Scientist: The target is a bacterial 6-phospho-3-hexuloisomerase.

Target sequence: MADTVLLSIIEELQQSVKLVKQEDVDSLADLIEKSNRIFVAGAGRSGFMVRAFVNRLMHLGYTAFFVGEPTTPSIQKGDLLIIGSGSGETGSLVTMAKKAADKEASIALITIYPDSTIGKLSSTTIVLPGSTQKSNLGTGTVKTIQPLGSLFEQLLLLACESVILTIKVRKNMTDEEMFSRHANLE

Starting minibinder: SYQETVARLAAILDRISEEAEKYPEGSKEWEAYRKLYKATYGLYEDYEQYYEMEQEGISVEEWDRYFFQ

This is the structural model for those sequences.
């Protein structure tokens, strides 16, 4: 056990990120770069994490929306729906993925279960390890002392940040260029 | 209550894991439990979201209209 609770959380993250494939991150970055507009969805605390991702996508110059906001337009062919879901089976998110598929939009998923209902509709998936005090029946597992889905939610945020950094480096974009796109009426 | 439902679903997830451990990974029985686990985890995520929305004063009916309408 680590000397502090925070160090214990960091150790879990260190073991977990070793199981995340950079090629999956690169594939999502590729898909973002070729898509017209980006729609992002997640339920509950996963929704909090991917809202931060939407904000950074906007800073990178993309037209990006979080699904469920009053100003979010209809998804269309050529758009991309990115879903963060531990199970890949969350009912509201399954419905969104099916609607996106019906509109011939692309779908990407960040999940523990690439073979989930949403995963089967997705053209690219970032696979995060499962976490368990007991088996969660996912691909690769890391033991966690954290409650509920906290480790997954942290990994979801970090995976999103790695996609942002991948694109930032590819575009040779500076922090000053990104900051120029921050909200300025607040 | 949504809080009670979330707690029960978490307990069900634990029991599914325990039963699955009795079978070899990749067996027909293990795959059936894995499918059940994924579905139950999805329900857990749904009700956790409903609980959080209730704490914030956001009606589940109003949210449902935005996503499913």
């Amino acid at each position: 056990m680590a000397d502090t609770v925070l160090l214990s959380i960091i150790e879990e993250l260190q073991q977990s990120v070793k199981l995340v494939k950079q090629e999956d991150v690169d594939s999502l970055a590729d898909l973002i770069e070729k898509s017209n507009r980006i729609f992002v969805a997640g339920a509950g605390r996963s929704g909090f994490m991917v809202r931060a991702f939407v904000n950074r996508l906007m800073h990178l110059g993309y037209t990006a929306f979080f699904v469920g906001e009053p100003t979010t337009p209809s998804i269309q062919k050529g758009d991309l729906l990115i879903i963060g879901s531990g199970s890949g089976e969350t009912g509201s998110l399954v419905t969104m993925a099916k609607k996106a598929a019906d509109k011939e939009a692309s779908i990407a998923l960040i999940t523990i279960y690439p073979d989930s209902t949403i995963g089967k509709l997705s053209s690219t998936t970032i696979v995060l390890p499962g976490s368990t005090q007991k088996s969660n029946l996912g691909t690769g597992t890391v033991k966690t002392i954290q409650p509920l889905g906290s480790l997954f939610e942290q990994l979801l945020l970090l995976a999103c940040e790695s996609v942002i950094l991948t694109i930032k480096v590819r575009k040779n974009m500076t922090d000053e260029e990104m900051f120029s796109r921050h909200a300025n009426l607040e | 209550s949504y809080q009670e439902t979330v707690a029960r679903l978490a307990a069900i997830l634990d029991r599914i894991s325990e039963e699955a451990e009795k079978y070899p990974e990749g067996s027909k029985e293990w795959e059936a439990y894995r499918k059940l686990y994924k579905a139950t985890y999805g329900l857990y995520e749904d009700y956790e979201q409903y609980y959080e929305m209730e704490q914030e004063g956001i009606s589940v009916e109003e949210w449902d209209r935005y996503f499913f309408q």

All structures and outcomes here are computed predictions, not measurements.

How does the candidate with binder substitutions Y37T/G42T fare?

Colleague: It ranks far worse than the start, which remains the baseline. In the binder's second helix, Y37 rests against target L137, while G42 grazes target S87, E89 and T90. Threonine may be too short at the first site or too bulky at the second, but the candidate has no reliable pose to examine.

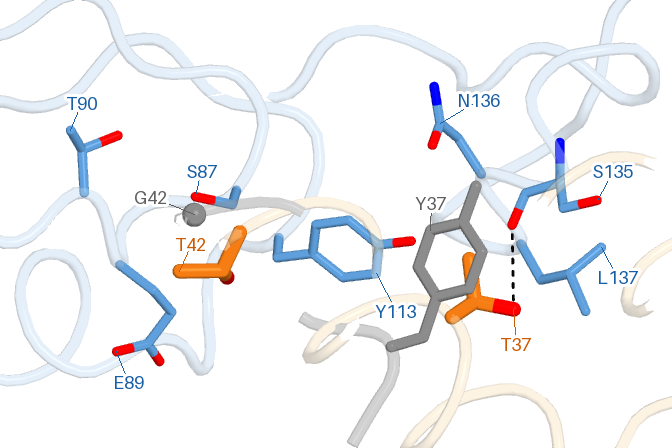
Y37T/G42T near target S87, E89, T90 and L137, with old side chains in gray, new ones in orange and target residues in blue. Each close-up shows one of several predicted models, with close polar atoms joined by dashes; only those that persist from model to model count as bonds in the text.

Scientist: What about K38H/E45Q?

Colleague: That pair is predicted to bind far worse. In helix 2, binder K38 lies against target Y113 and forms a salt bridge with target D115. Binder E45 hydrogen-bonds to the target loop at G86, S87 and T90. An amide could suit that loop less well than a carboxylate, though the new complex is uncertain and either substitution could be responsible.

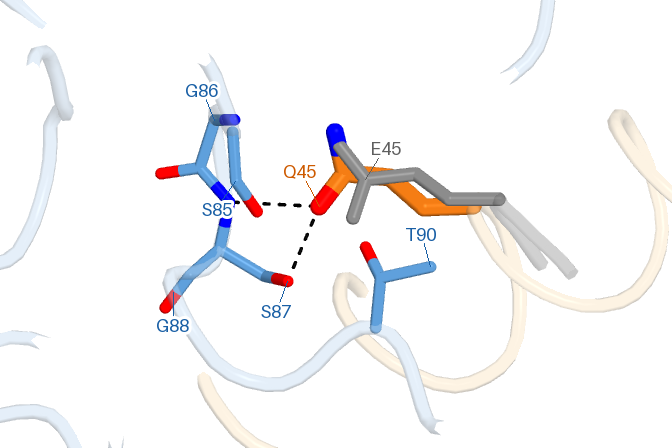
E45Q beside target S85, G86, S87 and T90.

Scientist: And K38Y alone?

Colleague: It ranks worse. The tyrosine touches target S87, I112 and Y113 but gives up the salt bridge to target D115. In helix 3, binder F67 also loses its contacts, and binder F68 takes over those with target M96 and K99. The rigid ring may change how the binder sits.

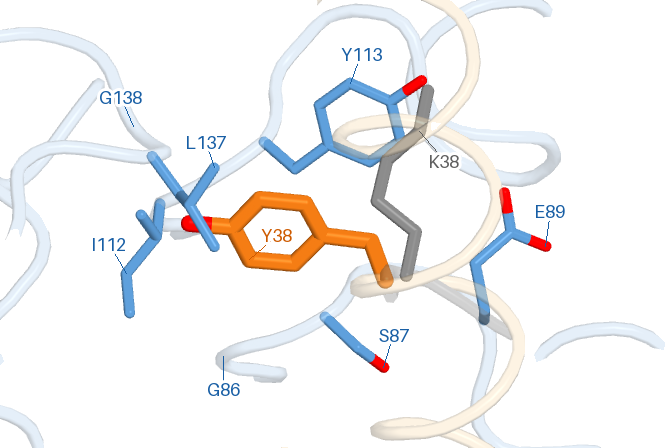
K38Y among target S87, I112 and Y113.

Scientist: Where does Y41G/E45N/D46L land?

Colleague: Far behind in the prediction, with no dependable binding arrangement. In the baseline these helix 2 residues hold one target loop: binder Y41 covers target G86 and S87, binder E45 supplies its hydrogen bonds, and binder D46 bonds to the backbone of target G91. Removing a ring and two carboxylates plausibly undoes that grip, but their shares cannot be separated.

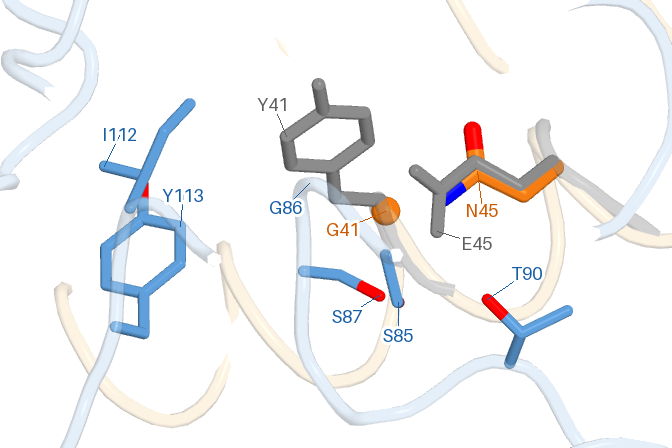
E45N and Y41G, with the variant laid onto the earlier design's pose, near target G86, S87 and T90.

Scientist: What happens with Y37E/D46H?

Colleague: It is predicted to be very damaging, and the binder cannot be placed with confidence. Position 37 brings a charge to the greasy side chain of target L137, while position 46 trades a small acid for a ring beside target T90 and G91. Either mismatch could explain the result.

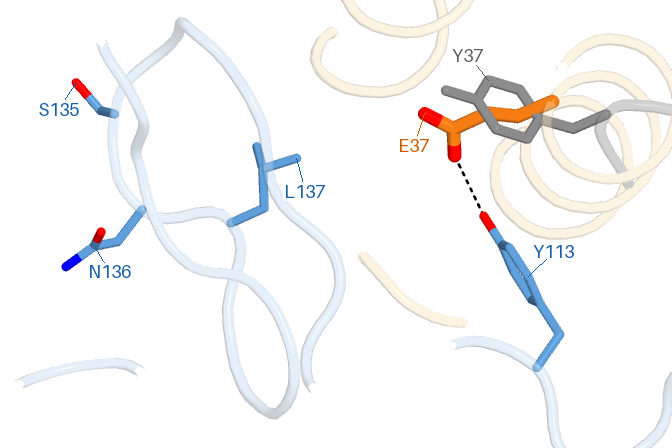
Y37E near target Y113, S135, N136 and L137.

Scientist: How about E21N/K38M/F67M?

Colleague: This candidate ranks better and becomes the baseline. Binder M38 gives up the salt bridge and lies along target Y113, D115 and S116. Binder M67 keeps contact with target V67 and adds G68, losing the target's M96 and K99. In helix 1, position 21 only skims the target before and after. Methionine's flexibility may help it fit, but this comparison credits no single substitution.

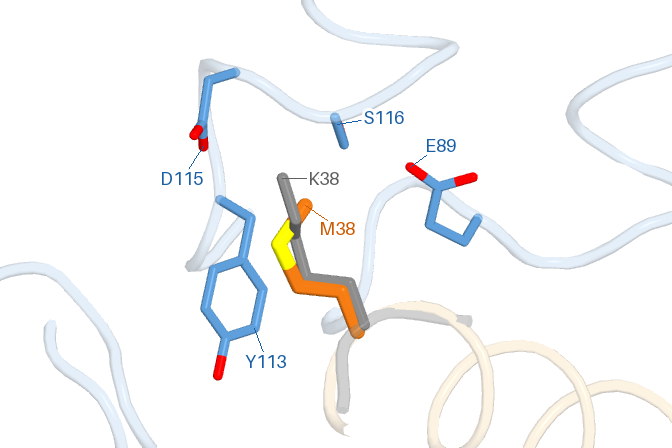
K38M beside target E89, Y113, D115 and S116.

Scientist: What does A10L/R34G/E48A do?

Colleague: It is expected to hurt greatly, and no trustworthy pose emerges. In the baseline, binder A10 has no steady partner and binder E48 sits near a like charge, target E153. Binder R34, in helix 2, touches target Y113 and L137 and pairs with target D115. Glycine removes that side chain and can loosen a helix, making R34G a likely, though unisolated, cause.

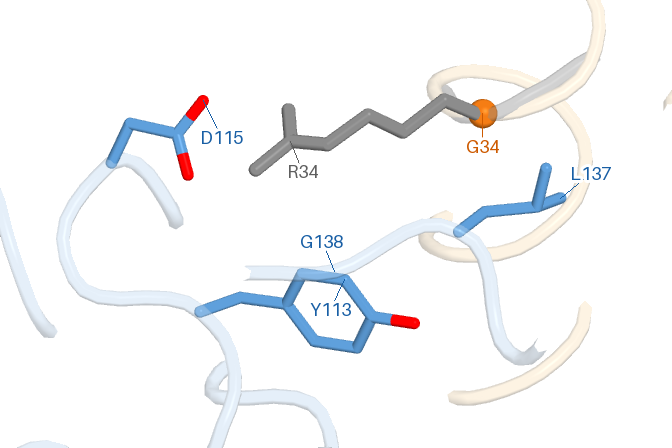
R34G, with the variant laid onto the earlier design's pose, near target Y113, D115 and L137.

Scientist: And A10L/F68N?

Colleague: The pair is predicted to be tolerated, ranking about level, so the baseline stays. Binder L10 reaches from helix 1 to target L148, while position 68 loses its packing against target M96. Binder E45 and Q49 also lose hydrogen bonds to the target backbone at S87 and G44, respectively. Gains and losses may cancel, or each may matter little.

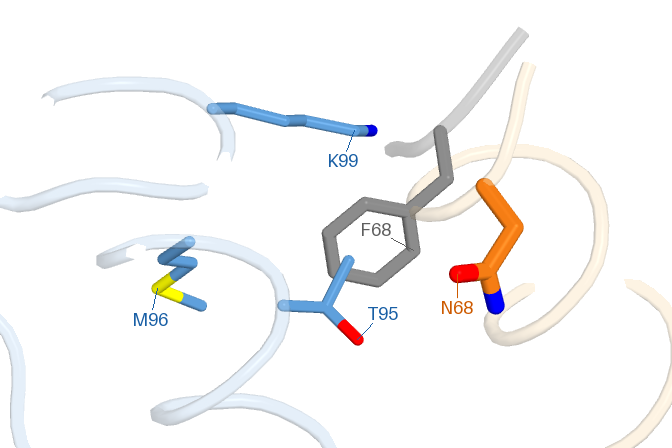
F68N near target T95, M96 and K99.

Scientist: What if lysine returns, with M38K?

Colleague: The candidate comes out behind in the prediction. Binder K38 restores the salt bridge to target D115 and still touches target Y113, but loses methionine's packing against target D115 and S116. This isolates position 38, and suggests that an uncharged chain lying across this patch is worth more than the charge pair.

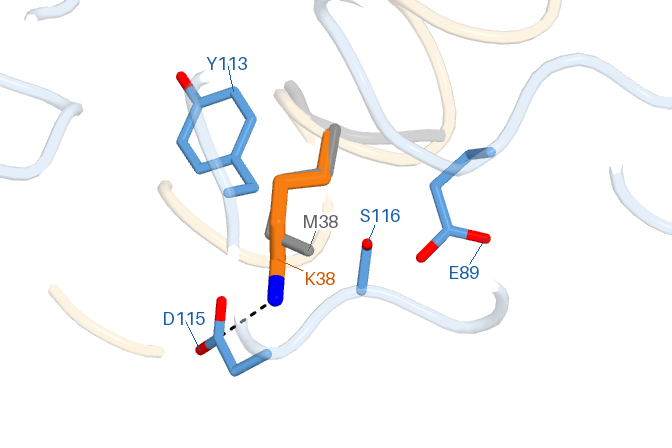
M38K beside target E89, Y113, D115 and S116.

Scientist: How does Y41N compare?

Colleague: It is predicted to bind far worse. Binder Y41 lies over target G86, S87 and Y113, and with asparagine there is no convincing placement. Glycine leaves the target backbone exposed, so a broad ring probably covers a surface that a short amide cannot.

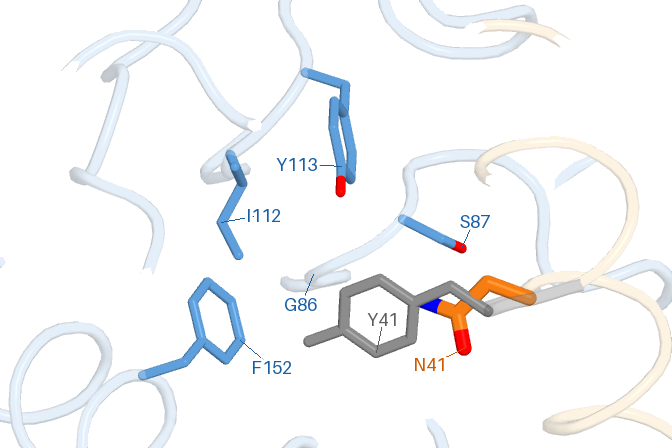
Y41N near target G86, S87 and Y113.

Scientist: What is the outcome for N21T/W30V/G42Q?

Colleague: It ranks far worse, with its pose unresolved. In the baseline, binder W30 in helix 2 leans on target L137, binder N21 brushes target S135, and binder G42 lies just off the target loop around T90. Valine may leave a gap, or glutamine may crowd the loop. Both candidates that enlarge binder G42 fall far behind, but each carries other substitutions.

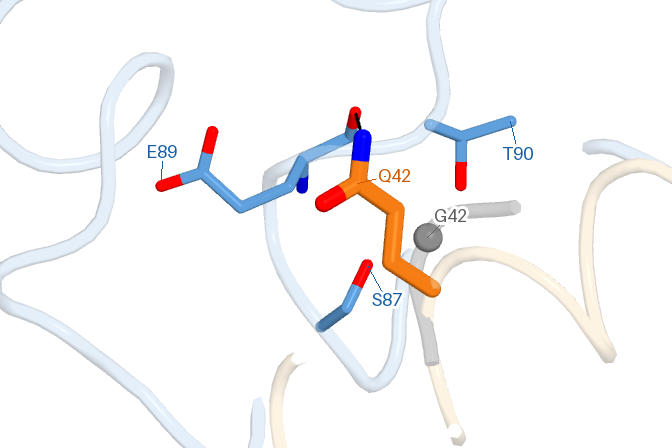
G42Q beside target S87, E89 and T90.

Scientist: And D14Y/R34L/E48N?

Colleague: This one comes out far behind in the prediction. Binder L34 still touches target Y113 and L137 but cannot pair with target D115, and binder Y14 and N48 find no steady partners. New contacts elsewhere, with target S135 and N136, do not compensate. The lost salt bridge is a plausible cause, although the other substitutions may contribute.

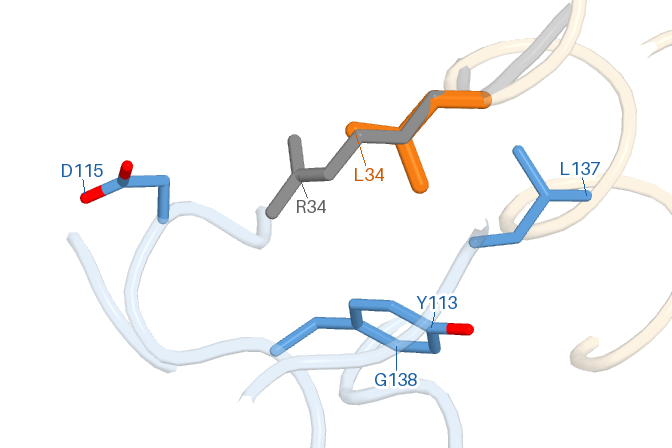
R34L near target Y113, D115 and L137.

Scientist: What about M38R?

Colleague: It is expected to hurt. Arginine keeps the contacts with target Y113, D115 and S116 and adds salt bridges to target E89 and D115, so the contacts alone do not explain the result. Perhaps pulling water away from these charges costs more than pairing them repays, which would also fit the lysine result.

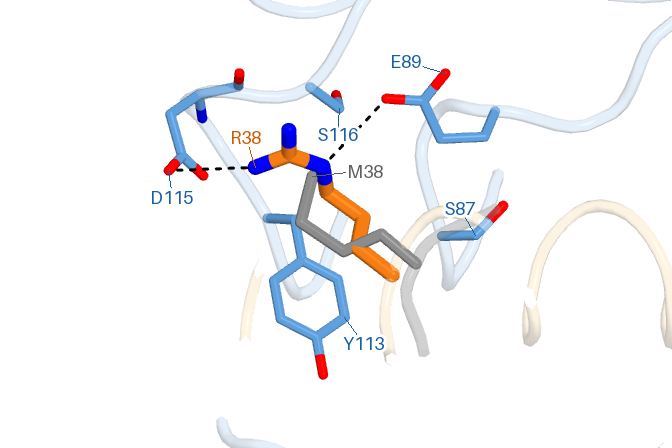
M38R among target E89, Y113, D115 and S116.

Scientist: How does D46N fare?

Colleague: It ranks worse. Binder D46 touches target T90 and hydrogen-bonds to the backbone of target G91 and S92. Asparagine keeps only the bond to S92, and binder Q49 loses its bond to target G44. Since the two side chains are similar in size, the loop probably prefers a carboxylate, whose oxygens can both accept hydrogen bonds from backbone NH groups.

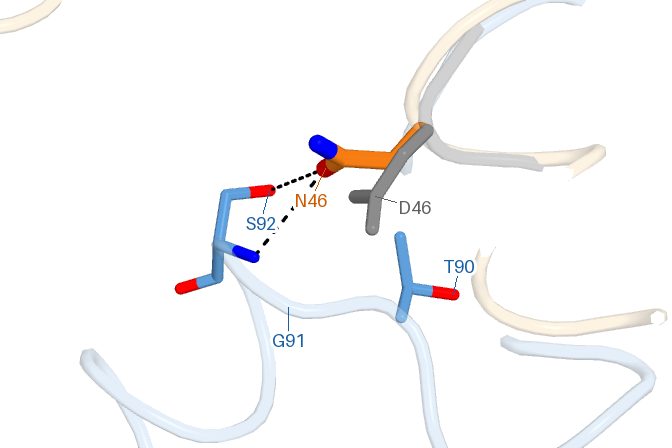
D46N beside target T90, G91 and S92.

Scientist: What does E52F do?

Colleague: It is predicted to be advantageous and is carried into the baseline. Binder E52, in helix 2, hardly reaches target F48, whereas phenylalanine settles against target G44, R45 and F48. A ring likely suits the aromatic neighbor and the hydrocarbon part of the arginine. Other contacts appear too, including a hydrogen bond from binder D46 to the side chain of target S92.

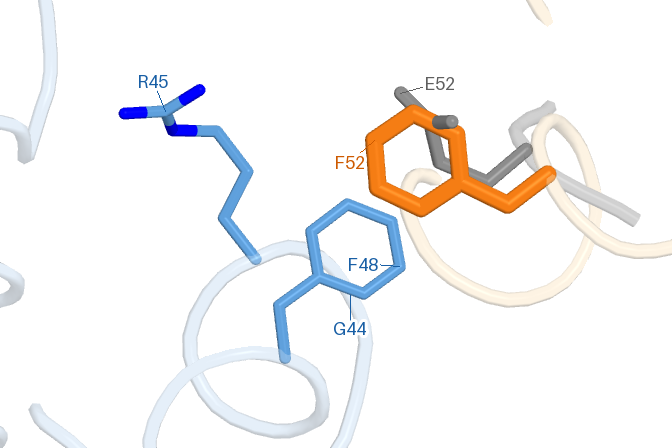
E52F near target G44, R45 and F48.

Scientist: Where does S17A/F52Y/M67L rank?

Colleague: About the same, so the baseline is unchanged. Binder A17 nestles against target K134 and S135, and binder Y52 keeps phenylalanine's partners. Binder L67 leaves target V67 and meets target S92, T95, M96 and K99, while binder F68 loses touch with target S92. These positions seem to allow some variety, though opposing effects could be hidden.

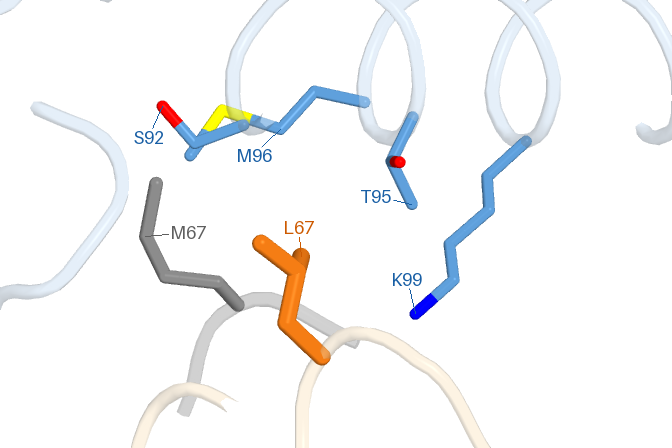
M67L, with the old binder laid onto the new pose, near target S92, T95, M96 and K99.

Scientist: And N21A/D64Y?

Colleague: That candidate comes out ahead in the prediction, and both substitutions are kept. Position 21 shifts its contact from target K134 to S135. In helix 3, binder D64 has no steady partner, whereas Y64 rests on target S92. Binder S17, W63 and Y66 also gain contacts with target T132, M96 and P70, respectively. The fit may improve in both regions, but neither substitution is tested alone.

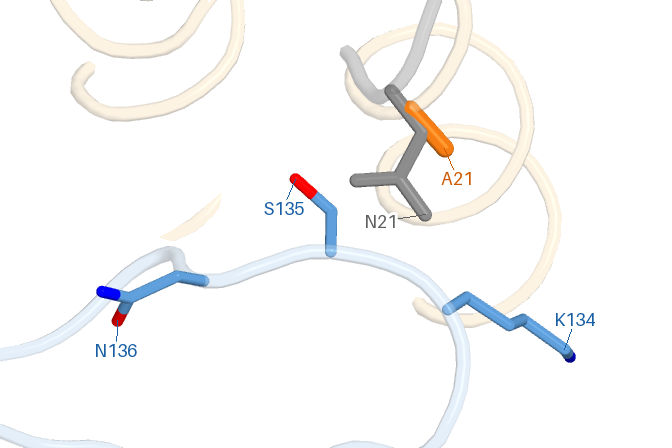
N21A beside target K134, S135 and N136.

Scientist: Which design ranks best overall?

Colleague: That one, which differs from the start by E21A/K38M/E52F/D64Y/F67M. It is predicted to bind far better than the start, with a confidently modelled interface.

Its sequence: SYQETVARLAAILDRISEEAAKYPEGSKEWEAYRKLYMATYGLYEDYEQYYFMEQEGISVEEWYRYMFQ

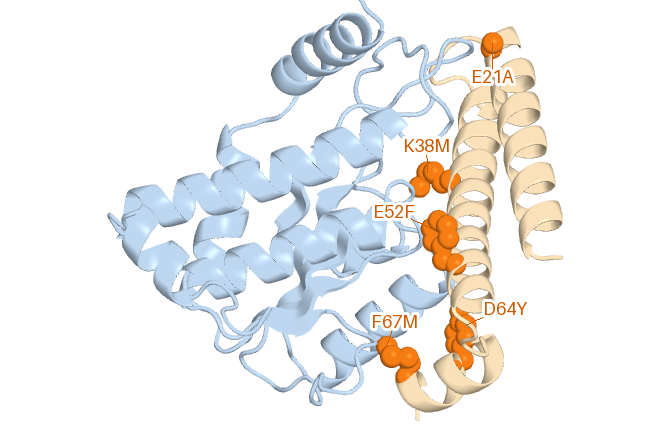
The whole final complex, with the target in pale blue, the binder in pale orange and side chains that differ from the start as orange spheres.

Scientist: So what does this target want from a binder?

Colleague: The predictions favor an interface carried by helix 2. At its center, they favor an aromatic ring at binder position 41 and a carboxylate at 46, facing the target loop from G86 to S92. On either side, they favor flexible, uncharged methionine at 38, against target Y113, and an aromatic ring at 52, against target F48. Single substitutions support all four choices.

Combined substitutions suggest, less firmly, keeping binder E45 for its hydrogen bonds, R34 for its salt bridge, G42 for its small size, and W30 and Y37 to cover target L137. Helices 1 and 3 appear more forgiving, with alanine at 21 and tyrosine at 64 favored as a pair.

The predictions argue against shrinking the helix 2 anchors, neutralizing the acids that face the target loop, or replacing binder M38 with a charged residue just to gain a salt bridge.